A nanobody against the mRNA interferase RelE/StbE

The target is a RelE/StbE mRNA interferase from Actinomycetes, with the sequence: MSGWHLEITRDALKTLGKIDKPMRRRLQTAIDNLADNPRPNGVVALTSEPGYLRLRVGDYRVIYRVEDERLVVVVVDLGHRREIYDR

The starting design is this nanobody: QVQLVESGGGLVQAGGSLRLSCAASGRTSVFEAMAWFRQAPGKEREFVAAVRSGGSTKYADSVKGRFTISRDNAKNTVFLQMNSLKPEDTAVYYCAADYVADLGTADDDYGYWGQGTQVTVSS

The predicted pose of the binder on its target:
């Protein structure tokens, strides 16, 4: 398995901690899987923020970037689809 | 996938010492909290100690002064130095971790768990 290192920003961690545990565990699993495959099927590139990708997990969205030169995936934001869309 | 692997368990006489280690998969983000729990035969799993990425710690009353939790954030590794061991410390010791736990003492505060390592303290 190719391996990217995973980084999660402080803001993303704070949001994750506010999400109820069942959904939080689903998000944690999906985020961990990005270290094995940073561009899974169904990921969308954000046109408004070049270099950023969006992963869907149920009603939640994870915003991240892949730093290919460093082999690092950086999760920068997450939230309910309505909150991410409004921002 | 993310896995936690404990090591350092074994058989030791009362009054002795052991050092447990637990390493996470090397490609994960740094866990905000890492912890040790233990389960003696026929008993519920109980909290032992936790440490934040910033170094803050919490201990169960039964181990304060005897056990020291520490961590190496660069390696996503947690340690438990166990001194002055007693027969009642005999248990399977489990490593636990979470990206967002704030030194929680409940099982469901941690999303990642190891398989456990046996510690047996003989009198």
């Amino acid at each position: 398995m190719s391996g990217w290192h995973l980084e999660i920003t402080r803001d993303a961690l704070k949001t994750l901690g506010k999400i109820d545990k069942p959904m939080r565990r689903r998000l944690q699993t999906a985020i961990d899987n990005l270290a094995d495959n940073p561009r899974p099927n169904g990921v969308v590139a954000l046109t408004s923020e070049p270099g950023y990708l969006r992963l869907r997990v149920g009603d939640y969205r994870v915003i991240y970037r892949v730093e290919d030169e460093r082999l690092v995936v950086v999760v920068v934001d997450l939230g309910h689809r309505r909150e991410i869309y409004d921002r | 996938q993310v896995q936690l692997v404990e090591s350092g368990g074994g058989l030791v006489q009362a009054g002795g010492s052991l050092r447990l280690s637990c390493a996470a998969s090397g490609r994960t983000s740094v866990f905000e909290a890492m912890a040790w729990f233990r389960q003696a035969p026929g008993k519920e799993r109980e909290f032992v100690a936790a440490v934040r990425s910033g170094g803050s710690t919490k201990y169960a009353d039964s181990v304060k002064g005897r056990f020291t939790i520490s961590r190496d954030n660069a390696k996503n590794t947690v340690f438990l130095q166990m001194n002055s061991l007693k027969p009642e410390d005999t248990a399977v010791y489990y490593c636990a971790a979470d990206y967002v736990a704030d030194l929680g003492t409940a099982d469901d505060d941690y999303g990642y768990w190891g398989q456990g390592t046996q510690v047996t303290v003989s009198s």

Residues are numbered sequentially along each chain, not by an antibody scheme. All structures and outcomes here are model predictions, not laboratory measurements.

The binder's CDR1 lies along the target's N-terminal strand, where R27 and S29 form backbone hydrogen bonds with target L6. CDR3 covers the neighbouring helices: Y99 and V100 meet a largely nonpolar patch, D98, D108 and D109 pair with target R25 or K21, and Y112 rests against target Q28 and D32. Each candidate alters the binder and is compared with the working design, the best so far.

1. T28→W and S29→E alter CDR1, where T28 grazes target L6 and S29 lies against target L6 and I8. Computed binding drops sharply, and the model cannot place the binder reliably. A bulky ring or a charge beside these nonpolar residues may be responsible.

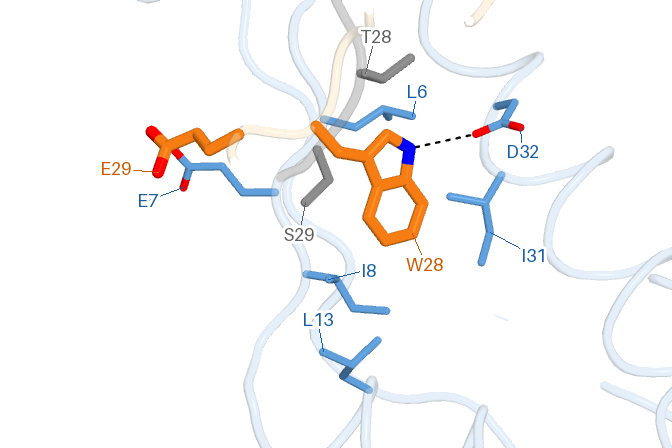
T28→W and S29→E near target L6, E7 and I8, with old side chains gray, new ones orange and target residues blue. Here and below, any dashes link polar atoms that lie close in one sampled model; the description keeps to bonds found in a majority of the models.

2. V30→I and A33→T enlarge CDR1 residues that have no consistent contact with the target. Computed binding goes up, and both changes enter the working design. Neither new residue engages the target, so the benefit may be indirect, perhaps through loop shape.

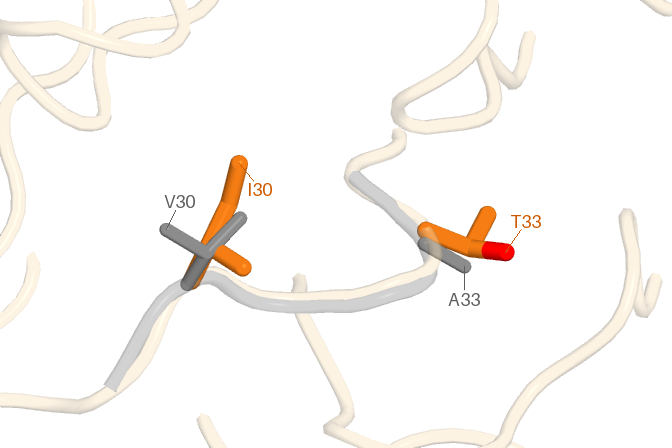
V30→I and A33→T, with no target residue close enough to draw.

3. V100→Y and Y110→W enlarge CDR3 residues. V100 nestles among target L13, L16, G17 and R24, while Y110 only brushes target R25. Predicted binding falls steeply, leaving no dependable pose. The valine's niche may be too shallow for tyrosine, though the tryptophan could also interfere.

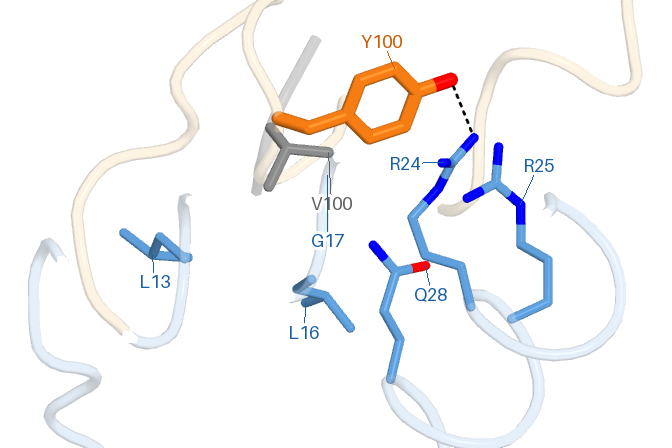
V100→Y among target L13, L16, G17 and R24.

4. G26→Y replaces a CDR1 glycine that now makes no lasting target contact, and Y110→A trims the ring near target R25. Computed binding goes far down. Y26 reaches target A35, but binder R27 loses target G3, W4 and its backbone bond to L6, suggesting that the loop depends on glycine's flexibility.

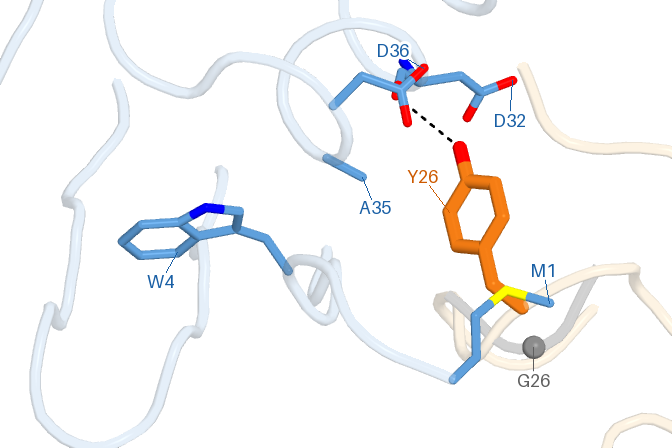
G26→Y near target W4, D32 and A35.

5. D108→N and D109→T neutralize the CDR3 aspartates that form salt bridges with target K21. Computed binding holds about level, and the working design stays. N108 hydrogen-bonds to K21, and both new backbones bond to target R25, so neutral polar contacts can apparently substitute for charge here.

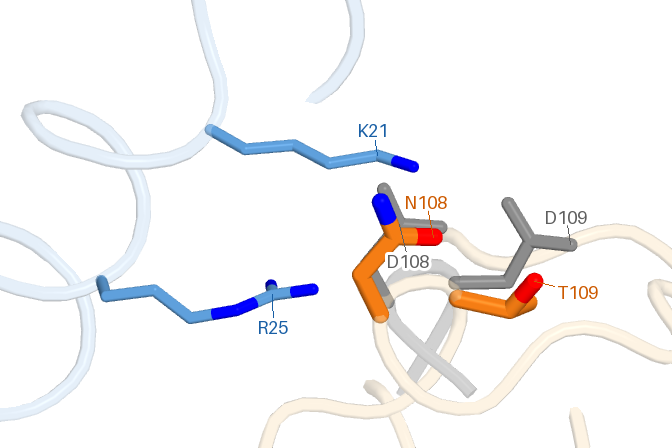
D108→N and D109→T beside target K21 and R25.

6. Y99→G and V100→Y shift a ring one place along CDR3. Y99 spans target I8, L13, Q28 and D32, hydrogen-bonding to D32, and V100 fills its adjacent niche. The result is a large fall in computed binding, with no credible pose. A ring at 100 seemingly cannot replace the one at 99.

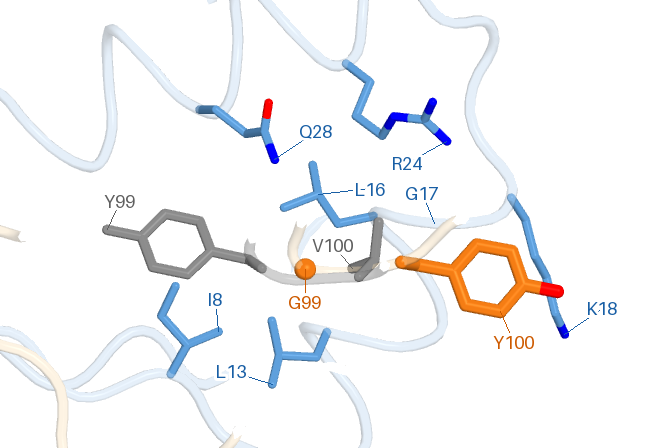
Y99→G and V100→Y near target I8, L13, L16 and Q28.

7. S29→A removes a hydroxyl beside target L6 and I8, and D102→R reverses a CDR3 charge that has no regular partner on the target. Computed binding rises, and both changes are kept. A29 retains both neighbours and R102 finds no partner, while binder R27 loses its backbone bond to target L6. Alanine may suit the nonpolar surface, but the changes cannot be credited separately.

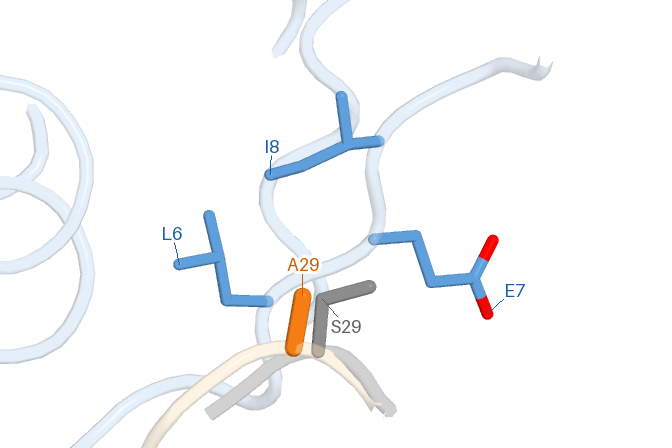
S29→A against target L6, E7 and I8.

8. R27→V shortens the side chain lying along target G3, W4 and H5. D108→G removes the one paired with target K21. Computed binding goes down heavily, and the binder's placement becomes uncertain. Weakening both ends of the interface together is a plausible cause.

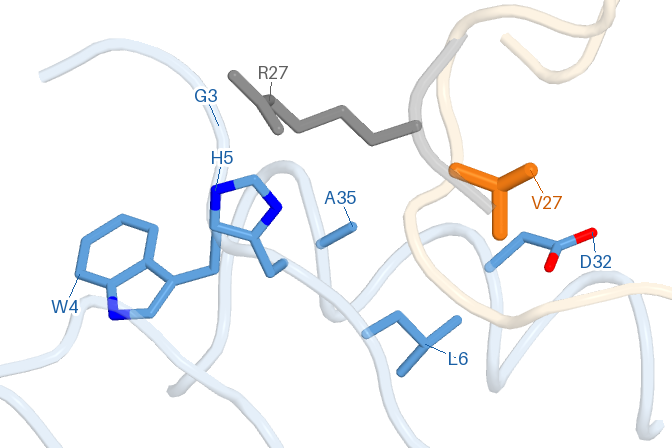
R27→V near target G3, W4 and H5, with the variant laid onto the earlier design's pose.

9. D98→T replaces the aspartate that bridges to target R25 and hydrogen-bonds to target Q28. Y99→D replaces the ring covering target I8, Q28 and D32. Predicted binding plunges, and no trustworthy pose emerges. D99 would bring a negative charge near target D32, probably compounding the lost salt bridge.

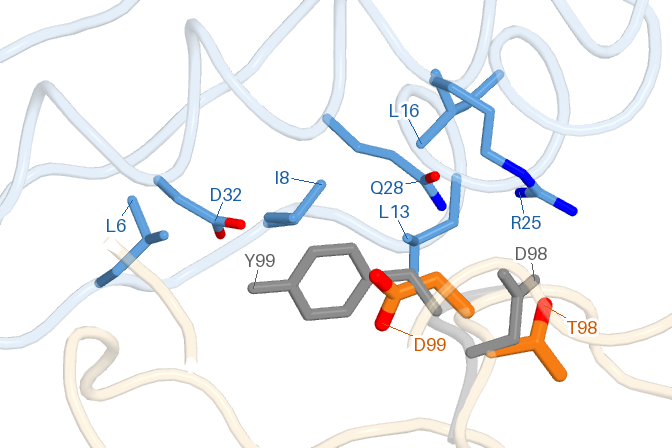
D98→T and Y99→D near target I8, R25, Q28 and D32, with the variant laid onto the earlier design's pose.

10. D98→G and D108→L remove acids paired with target R25 and K21, respectively. Down goes computed binding, by a wide margin, without a settled pose. Unlike the asparagine of candidate 5, neither replacement offers a side-chain hydrogen bond to this basic patch, which may explain the difference.

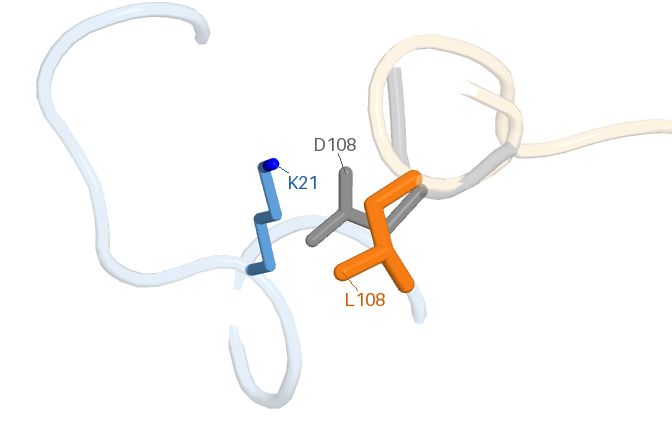
D108→L beside target K21, with the variant laid onto the earlier design's pose.

11. T28→I alters a residue that skims target L6 and D32. Y112→W replaces the ring that lies on target Q28 and hydrogen-bonds to D32. Computed binding is much lower, and the model finds no convincing arrangement. Both changes add bulk and remove a hydroxyl, and either could be responsible.

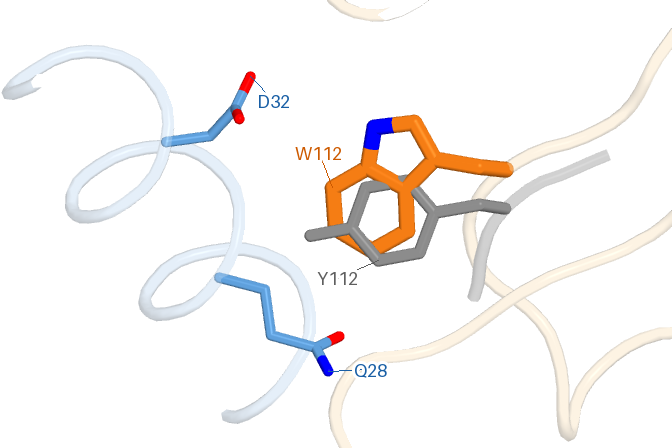
Y112→W beside target Q28 and D32.

12. G111→L adds a side chain where CDR3 lightly touches target R25 and Q28, and Y112→F removes the hydroxyl bonded to target D32. Computed binding falls a long way. L111 presses against R25 and Q28, but binder D98 loses its salt bridge and F112 keeps only a packing contact with D32. The leucine may crowd the polar network.

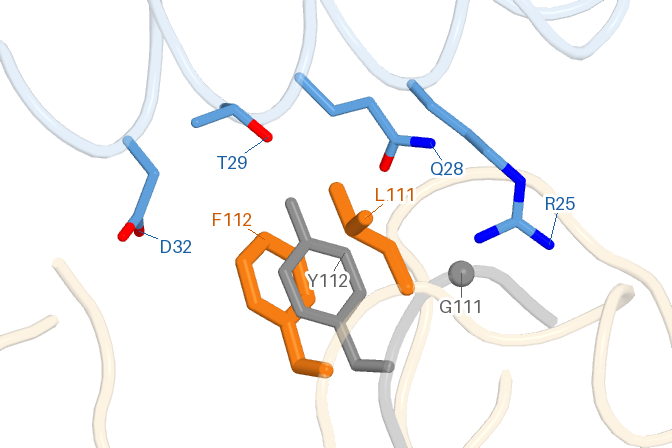
G111→L and Y112→F near target R25, Q28 and D32.

13. D108→S shortens the acid paired with target K21, and Y110→Q replaces the ring at the edge of target R25. Computed binding goes down, though less drastically. S108 keeps only a backbone bond to K21, binder D109 loses its salt bridge, and V100 slips from target L13 and R24. Serine may be too short to steady the loop.

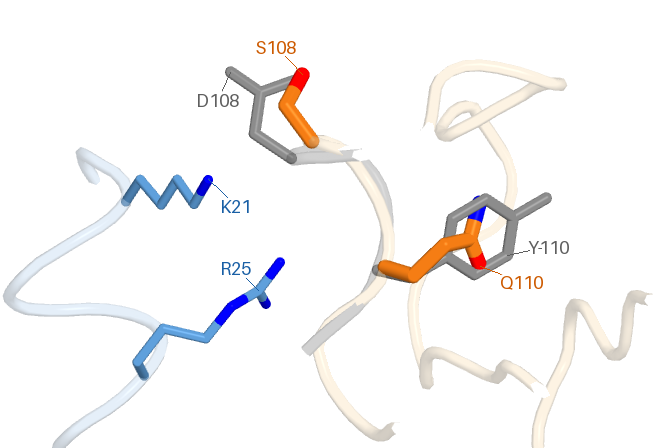
D108→S and Y110→Q beside target K21 and R25.

14. E32→Q in CDR1 and R52→L in CDR2 neutralize binder residues that do not regularly touch the target. Computed binding goes up, and both changes carry forward. Binder Q32 now meets target L13, and Y99 reaches target L16, while V100 gives up both. A neutral amide probably sits more easily beside leucine than a charge does, although L52 may contribute indirectly.

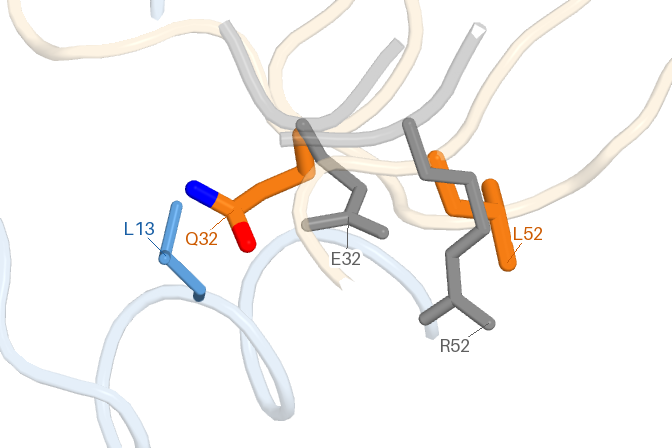
E32→Q and R52→L, with target L13.

15. Y99→V shrinks the ring spanning target I8, L16, Q28 and D32, while R102→L removes a positive charge close to target R24. Predicted binding declines greatly, and the pose is unresolved. Any relief from repulsion seems outweighed by losing tyrosine's reach and its hydrogen bond to D32.

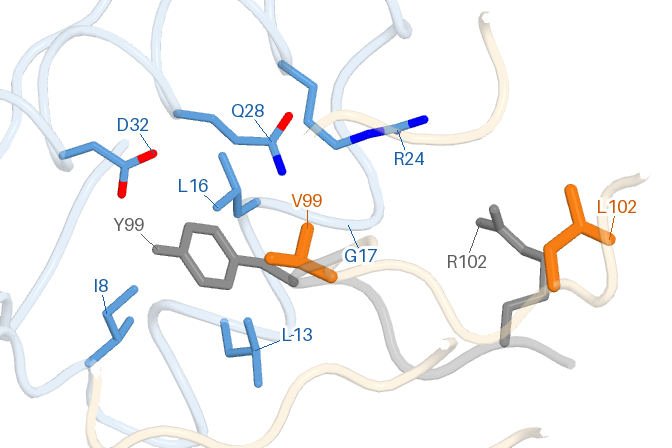
Y99→V and R102→L near target I8, L16, R24 and D32.

16. A29→V enlarges the residue against target L6 and I8, and D98→E lengthens the acid bonded to target R25 and Q28. Computed binding drops markedly. V29 adds target E7 and E98 keeps the salt bridge, but the bond to Q28 disappears, and binder V2 and Y99 no longer pack against target D32. Extra size at either position may nudge the binder out of alignment.

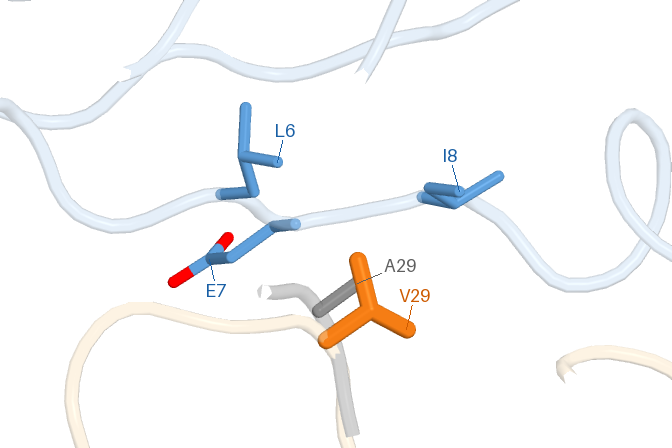
A29→V against target L6, E7 and I8.

17. G54→S in CDR2 and D107→P in CDR3 alter positions without persistent target contacts. Computed binding is essentially unchanged, and neither change is kept. Both residues remain clear of the target. Binder D109 loses its salt bridge to target K21, again suggesting that this pairing is dispensable.

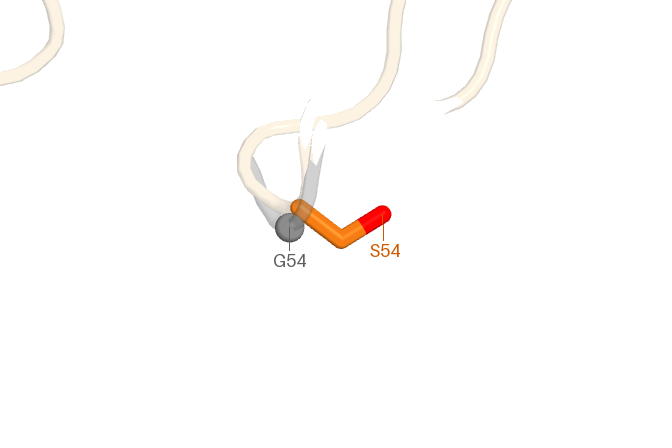
G54→S, with no target residue close enough to draw.

18. Y99→W enlarges the ring over target I8, L16, Q28 and D32, and G111→S adds a hydroxyl near target R25. Computed binding goes steeply down. W99 additionally reaches target L6 and I31, and S111 bonds to Q28, but the hydrogen bond from position 99 to D32 and binder D98's salt bridge both vanish. Broader packing apparently cannot repay those losses.

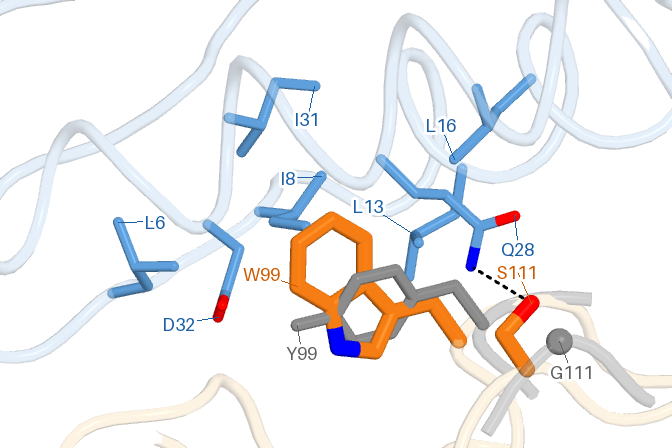
Y99→W and G111→S near target L6, Q28, I31 and D32.

The best design overall is candidate 14, carrying S29→A, V30→I, E32→Q, A33→T, R52→L and D102→R. Its computed binding is far above that of the start, and its interface is modelled with confidence.

Final sequence: QVQLVESGGGLVQAGGSLRLSCAASGRTAIFQTMAWFRQAPGKEREFVAAVLSGGSTKYADSVKGRFTISRDNAKNTVFLQMNSLKPEDTAVYYCAADYVARLGTADDDYGYWGQGTQVTVSS

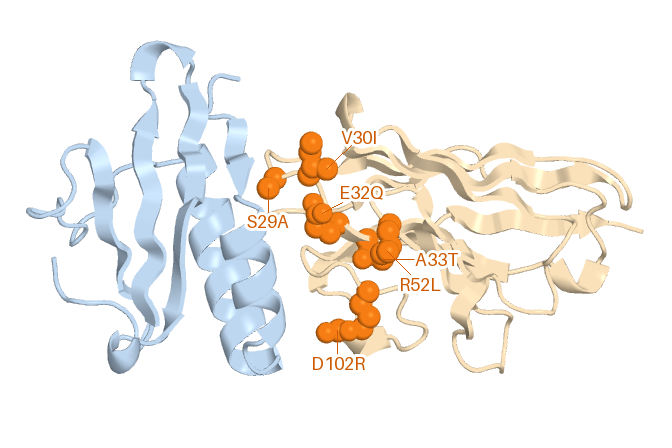
The final complex, with the target pale blue, the binder pale orange and side chains that differ from the start as orange spheres.

The predictions favor keeping the CDR3 core intact, although paired changes leave individual roles inferred. Binder position 99 wants tyrosine, to cover target I8 and L16 and bond to target D32. Position 98 wants a short acid for target R25 and Q28, 100 a compact nonpolar side chain, and 112 another tyrosine for target D32. Facing target K21, position 108 suits aspartate or asparagine, while the charge at 109 appears optional. In CDR1, the predictions favor a long arginine at 27 along the target's N-terminus, a small residue at 29 against target L6 and I8, and a neutral amide at 32 beside target L13. They discourage replacing the glycines at binder positions 26 and 111, adding bulk at 28, 29 or 100, and trading the central polar bonds for more packing.